# Designing a minibinder for an HTH domain protein from Roseisalinus antarcticus

The site on this HTH domain protein from Roseisalinus antarcticus poses a mixed chemical problem. A phenylalanine, a proline and several leucines lie among arginines and glutamates, so a binder has to cover a greasy surface while leaving the nearby charges either paired or in water.

Target sequence: MSRPERLFRLLNALRVLPKPVTAARLAIETEVSERTLYRDIESLRAGGALIDGAPGLGYALTEDSALPPQTFDRIEMEALVVGLSDVRQRGDPRLAQAADSALAKIAATLPKRLQRQILHATHMV

Starting binder, 78 residues: MSERALRALIREFLRAVEGFGPDVRVMRDGRRVARALARGDLARVERIRRGNPNPSFRGAVRDAMLVFRIAEAEAAAQ

The two are predicted to dock like this:
């Protein structure tokens, strides 16, 4: 099995199997030793895949951001918070859920005192 | 990456897409992605991905693009 074929199988297994997926299960799916699996995981991470987990804990693909990790300045963050809060008020449950998720991700990148301010200002949760 | 490795990647991608079920649009767009991947045209692959709302399909295409970039970077480092 070629390395590109193996890496694709690994990503697909992470998408479709119940999370978290054990290293033993992933090694079976990709037909490699666990040692090779750990190396493949690191290659995918270096290539930009968002894979949470560690040996002994299992792995989960942290999905599906269309965007690479971003750094935002303070004014950009405020604009995002205001805009996402407006989306939450529109009454579309699917968009409201997406806005809540986006706010939580943005808040997680901030210092703790700013996280508290955002949570109070937006009725997050 | 070698032509053999590229064909193997495309085969696995199409196998994954087939596993999503018999959705005509998904299968059509999967073949379009396969042809674009064979040419290394990742800009077209991304356009096809953006134009298809199916979450499983969009994920599989993203995975194929990621692996393609890794394989190309590794080949260039030799």
């Amino acid at each position: 099995m070629s390395r590109p074929e193996r890496l694709f199988r690994l990503l697909n297994a992470l998408r479709v199997l119940p999370k978290p997926v054990t290293a033993a299960r992933l090694a079976i799916e990709t037909e490699v030793s666990e040692r090779t699996l750990y190396r493949d995981i690191e290659s995918l991470r270096a290539g930009g895949a968002l894979i949470d987990g560690a040996p002994g804990l299992g792995y989960a693909l942290t999905e599906d951001s269309a965007l690479p990790p971003q750094t935002f300045d303070r004014i950009e963050m405020e604009a995002l918070v205001v805009g996402l809060s407006d989306v939450r008020q529109r009454g579309d449950p699917r968009l409201a859920q997406a806005a809540d998720s986006a706010l939580a991700k943005i808040a997680a990148t901030l210092p703790k005192r700013l996280q508290r301010q955002i949570l109070h200002a937006t009725h997050m949760v | 990456m070698s032509e053999r490795a590229l064909r193997a990647l495309i085969r696995e991608f199409l196998r994954a897409v087939e596993g999503f079920g018999p959705d005509v649009r998904v299968m059509r767009d999967g073949r379009r992605v396969a042809r674009a991947l064979a040419r290394g045209d990742l800009a077209r692959v991304e356009r096809i991905r953006r134009g298809n709302p199916n979450p499983s399909f969009r994920g599989a295409v993203r995975d194929a693009m990621l692996v393609f970039r890794i394989a190309e970077a590794e080949a260039a480092a030799q």

The binder meets the site mainly with helices 1 and 4. All structures and binding effects here, however plausible, are computed rather than measured. Each mutant is made from the best design so far, called the parent, and compared with it.

## The contact faces of helices 1 and 4

The first mutant combines E12S, F13Y, L66K and E74Y. In the parent, binder E12 and E74 form salt bridges with target R9 and R3 respectively, F13 rests on target F8, and L66 covers target G47 and A49. With these replacements, the modelled complex appears far less stable than the parent's. No reliable binding orientation emerges, so lost charge pairing is only a plausible explanation.

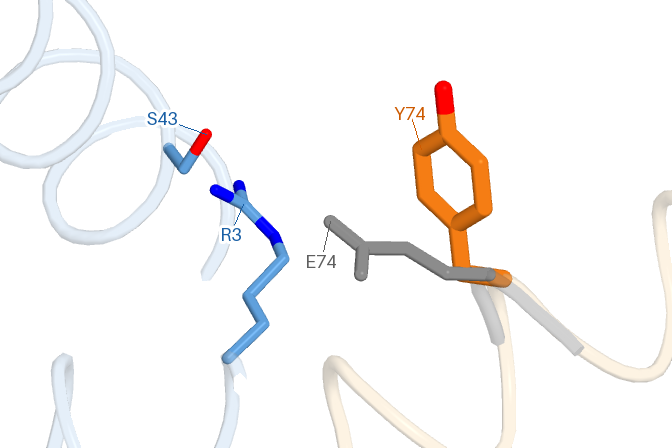
E74Y is overlaid on the parent's pose near target R3 and S43, with the old side chain gray, the new one orange and target residues blue. The close-ups each come from a single predicted structure, whose polar contacts are dashed; the text follows the consensus of the predictions, so the two can differ.

Next come E12D, A16Y, R62N and L66F. Besides the E12 and L66 contacts, these involve binder A16, which lies against target F8, and R62, which grazes target D64 and S65. Should they be made, recognition of the target is predicted to deteriorate sharply. The binder cannot be placed with confidence, perhaps because the new aromatic rings crowd the interface.

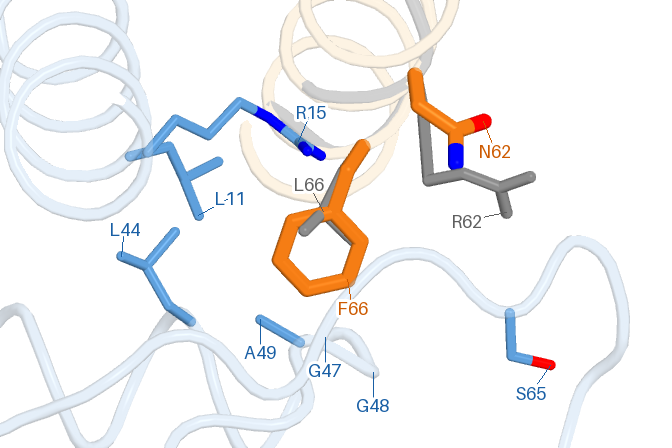
L66F and R62N are overlaid on the parent's pose near target L11, R15, G47, A49 and S65.

R15L removes a binder arginine near the like-charged target R9, while I70L reshapes a side chain lying on target L44 and G47. The prediction is that this pair binds about as well as the parent. Binder L15 has no lasting contact, and L70 only brushes target L7, S43 and G47. Reduced repulsion may offset looser packing, or neither may matter much.

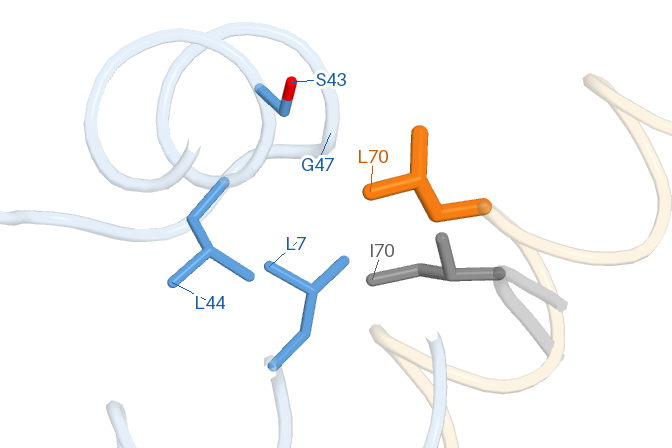
I70L is shown with target L7, S43, L44 and G47.

A8Y and E12Y put tyrosines on helix 1, where A8 touches target E5 and E12 lies across target E5, F8 and R9. Set against the parent, the mutant's predicted affinity comes out far behind. There is no trustworthy pose to inspect, but added bulk and the loss of the acid facing target R9 could both contribute.

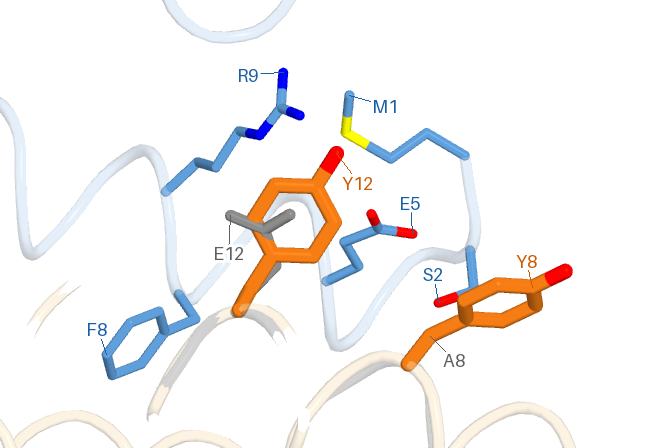
A8Y and E12Y are overlaid on the parent's pose near target E5, F8 and R9.

## Around target P4 and F8

A64H and V67M alter helix 4, where A64 touches target F8 and V67 nestles among target P4, L7 and F8. Carrying both, the computed complex appears less stable. Binder H64 still meets target F8, but M67 keeps only target L7 and F8. The binder shifts, gaining contact with target S43 and G47 while its M1, A5 and A8 leave target P4 and E5. The larger side chains may be levering helix 1 away.

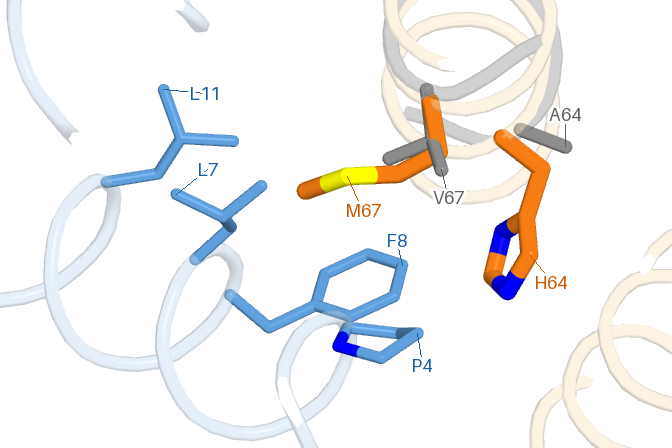
A64H and V67M are shown with target P4, L7, F8 and L11, with the parent overlaid on the new pose.

Now take A5R, A8E, L9V and R15M. Binder A5, A8 and L9 touch target P4, E5 and F8 respectively, and binder R15 sits near target R9. If these are made, recognition is expected to deteriorate. Binder R5, E8 and V9 all gather on target P4, and M15 has no steady partner. Helix 4 gains some packing in the shifted pose, but binder M1 leaves target P4, F13 leaves target F8, and the E12 salt bridge breaks. Those losses probably outweigh the gains.

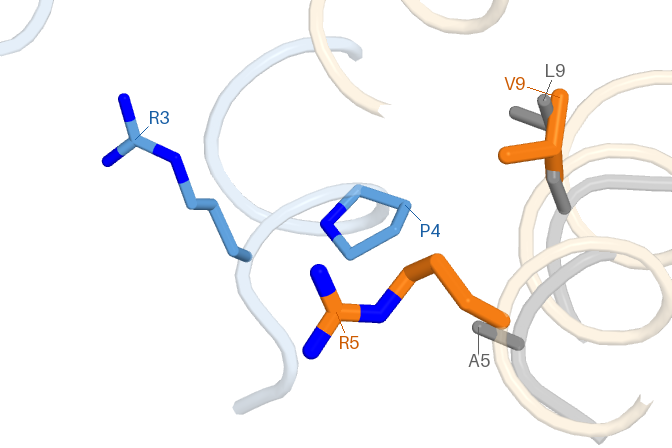
A5R and L9V are shown with target R3 and P4, with the parent overlaid on the new pose.

E12S and A16K replace the acid paired with target R9 and an alanine beside target F8. Together they are predicted to make the binder bind worse. The pose moves, with binder S12 hydrogen bonding to target E5 and K16 to target N12, and both touching target F8. These hydrogen bonds apparently fail to repay the lost salt bridge and the shift.

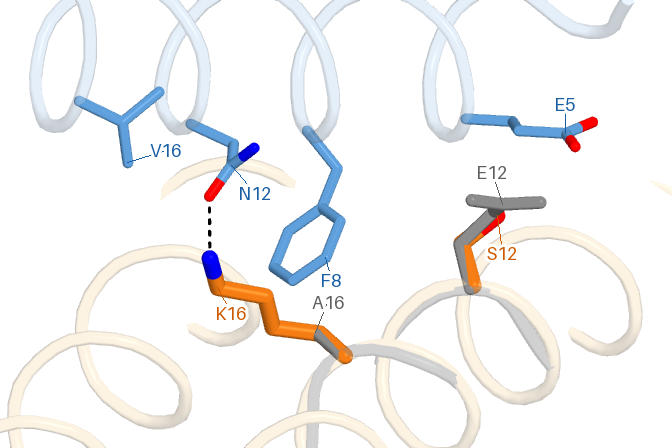
E12S and A16K are shown with target E5, F8, N12 and V16, with the parent overlaid on the new pose.

## Along the target helix from F8 to R15

Among E18A, P22D, M27H and G59P, only the last changes a contact residue: binder G59 hydrogen bonds through its backbone to target R15. Predicted affinity comes out about even with the parent's. Binder P59 packs against that arginine instead, which suggests that this hydrogen bond is replaceable.

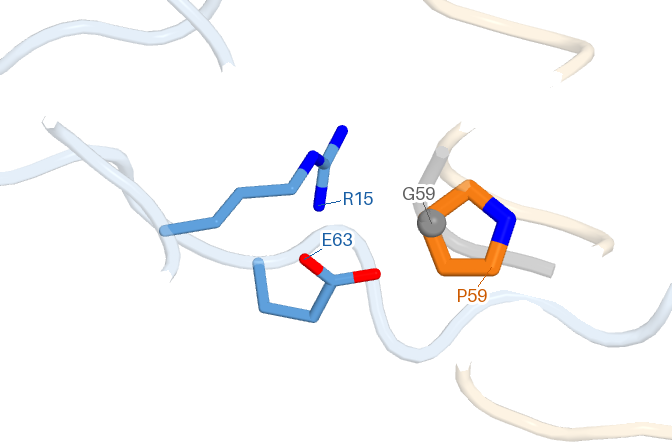
G59P is shown with target R15 and E63.

D63F and A71W bring aromatic rings to helix 4. Binder D63 pairs with target R15 and lies against target F8 and L11, while A71 touches target P4. With both replacements, the modelled complex appears much less stable. No dependable pose results. Removing the arginine's partner and forcing tryptophan into an alanine's space are both reasonable suspects.

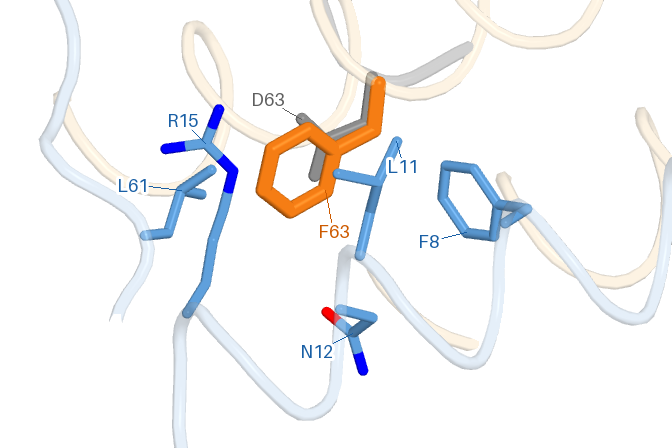
D63F is overlaid on the parent's pose near target F8, L11, N12, R15 and L61.

E12D shortens the acid facing target R9, and R62D reverses a charge that skims target D64 and S65. Should both be made, predicted recognition deteriorates. Binder D12 keeps the salt bridge but no longer packs against target R9, D62 has no steady contact, and binder R11 gains a salt bridge to target E5. Glutamate's extra methylene may matter, or an acid at binder position 62 may suit the nearby acidic target loop poorly.

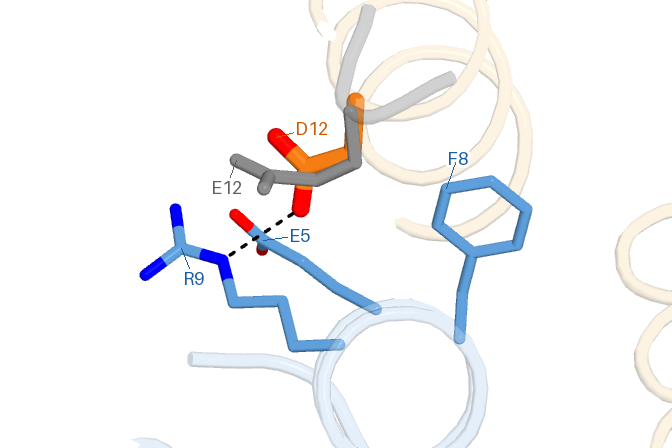
E12D is shown with target E5, F8 and R9.

L9F enlarges a binder residue resting on target F8, and comes with M27A, R44E and R50Q at positions without steady contacts. The mutant is computed to bind much as the parent does. Binder F9 reaches target P4 as well as F8, so there seems to be room for a ring here, with no evident reward.

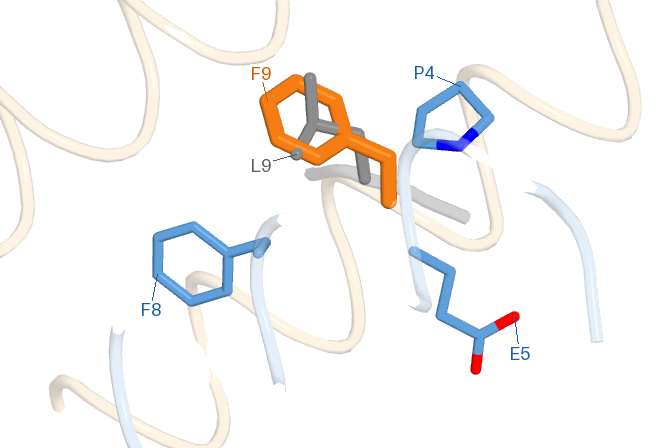
L9F is shown with target P4, E5 and F8.

A60T and L66T put threonines on helix 4, where A60 only grazes target F8 and R15, and L66 covers target G47 and A49. The mutant's predicted affinity comes out ahead, and it becomes the parent. Binder T60 now rests against target F8, and T66 against target L11. Threonine's compact branch may fit closely along this helix while its hydroxyl tolerates water, though neither replacement can be credited alone.

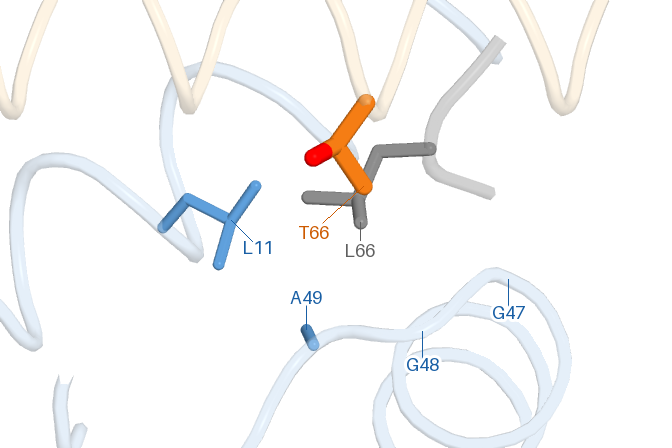
L66T is shown with target L11, G47, G48 and A49.

The new parent receives A8Q, F13M, G59I and V67R. Binder A8, F13 and G59 contact target E5, F8 and R15 respectively, and V67 sits among target P4, L7 and F8. Carrying these, the complex is predicted to be far less stable. Its geometry is uncertain, but an arginine in valine's nonpolar niche is a likely cost, since burying an unpaired charge is expensive.

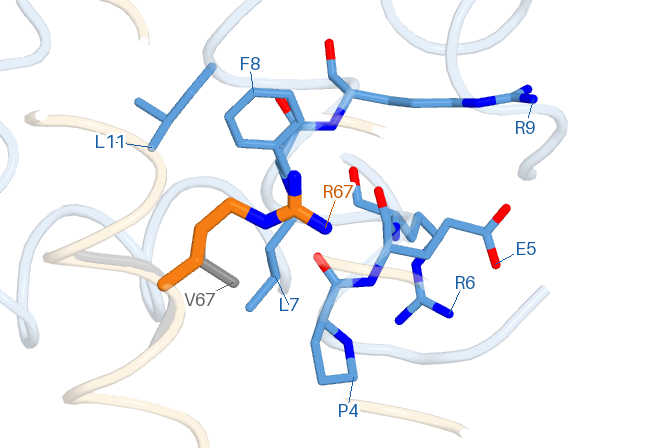
V67R is overlaid on the parent's pose near target P4, L7, F8 and L11.

## The rim and the ends of helix 4

P53L and P55T replace binder prolines around the start of helix 4, neither in steady contact with the target. With them, recognition is expected to continue essentially unaltered. Binder L53 brushes target L67 and Q70, and T55 brushes target S65, probably too lightly to matter.

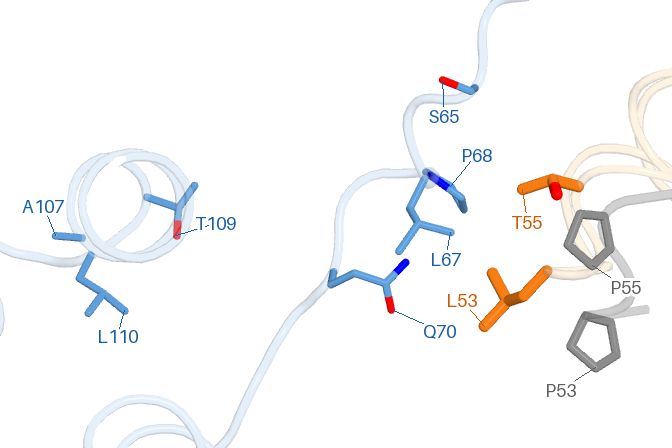
P53L and P55T are shown with target residues including S65, L67 and Q70.

Next are A8G, F20L, P55S and E74D. Binder A8 touches target E5, E74 both packs and pairs with target R3, and F20 and P55 have no lasting contacts. This set is predicted to make the binder bind better, and it is carried forward as the parent. Binder D74 keeps the salt bridge without the packing, G8 scarcely reaches target E5, L20 and S55 stay out of contact, and T60 loses its packing on target F8. These contacts do not explain the gain.

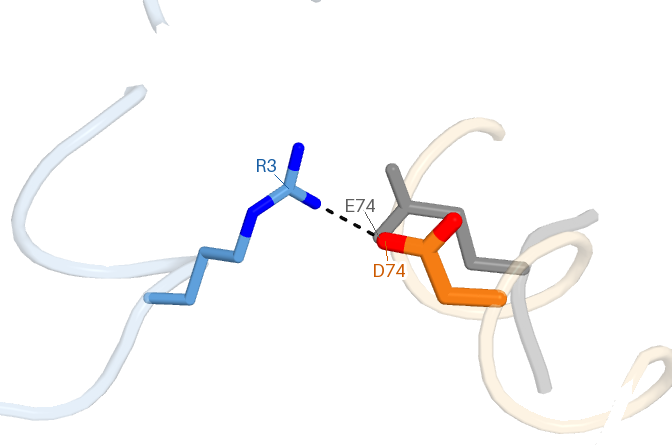
E74D is shown with target R3.

I70D and A71Y change the isoleucine on target L44 and G47 and the alanine on target P4. Against the parent, computed affinity falls far behind. Binder D70 pairs with target R3 and touches target L7, while D74 loses its own salt bridge. Binder Y71 stays on target P4, but binder M1 leaves it. The mutant seems to give up hydrophobic cover merely to relocate a salt bridge.

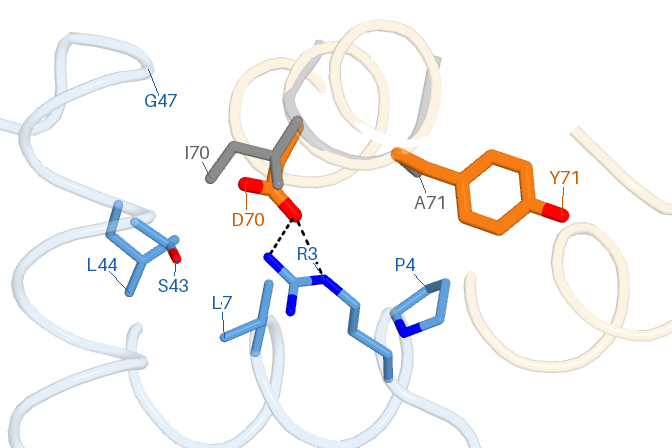
I70D and A71Y are shown with target R3, P4, L7, S43, L44 and G47.

D23N, V24P and V45A alter binder positions without steady contacts, and accompany R62L, which removes an arginine that in this parent pairs with target E63. The modelled complex appears about as stable as the parent's. Binder L62 only skims target R15 and P69, so that salt bridge looks dispensable.

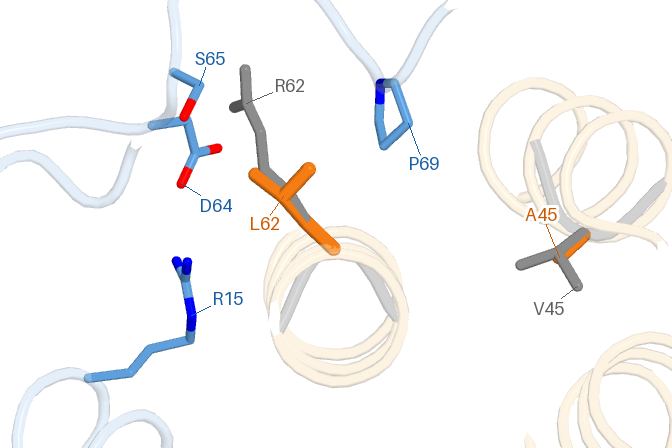
R62L and V45A are shown with target R15, D64, S65 and P69, with the parent overlaid on the new pose.

M1Y and R62H replace the binder's terminal methionine, which lies on target P4, and the same partner of target E63. Should both be made, predicted recognition deteriorates greatly. Binder Y1 has no steady contact, and H62 just grazes target R15. Since the mutant with R62L tolerates losing the salt bridge, suspicion falls on M1Y, although a penalty specific to histidine remains possible.

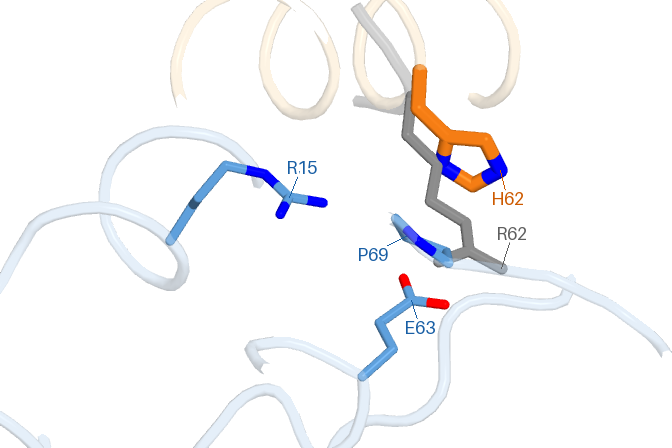
R62H is shown with target R15, E63 and P69.

## What this target wants from a binder

The best design carries A8G, F20L, P55S, A60T, L66T and E74D. It is predicted to bind far better than the starting binder, and its interface is modelled with confidence.

Final sequence: MSERALRGLIREFLRAVEGLGPDVRVMRDGRRVARALARGDLARVERIRRGNPNSSFRGTVRDAMTVFRIAEADAAAQ

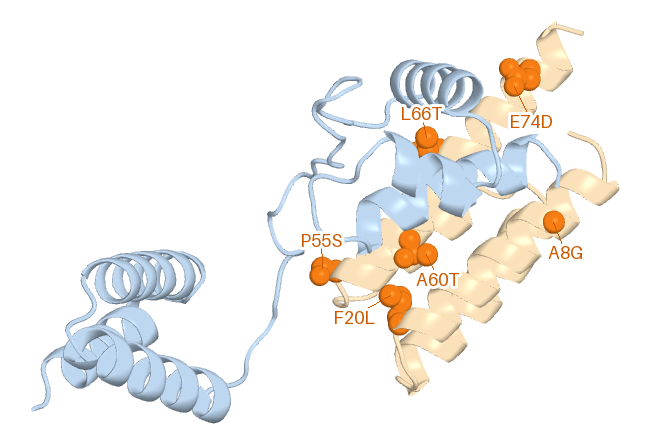
The whole final complex is shown with the target pale blue, the binder pale orange and the side chains that differ from the start as orange spheres.

The predictions favor a close, nonpolar fit around target P4, L7 and F8. Binder M1, A5 and A71 cover the proline, L9, F13, A16 and A64 surround the phenylalanine, and V67 spans the patch. Keep binder positions 16, 64 and 71 small and position 67 compact and hydrophobic, while position 9 accepts leucine or phenylalanine. Nearby, the models favor threonine at binder position 66 against target L11, and an aliphatic residue at 70 near target L44 and G47.

Around that patch, they favor acids facing the target's arginines: binder E12 for target R9, D63 for target R15, and aspartate or glutamate at 74 for target R3. Every mutant that replaces E12 is predicted to bind worse, even with aspartate. Binder position 59 tolerates proline, and 62 tolerates leucine.

The changes to avoid are bulky residues at the closely packed alanines, charges at binder positions 67 and 70, removal of those acids, and probably loss of the binder's M1 contact. Every mutant combines replacements, so each of these single-position preferences remains an inference.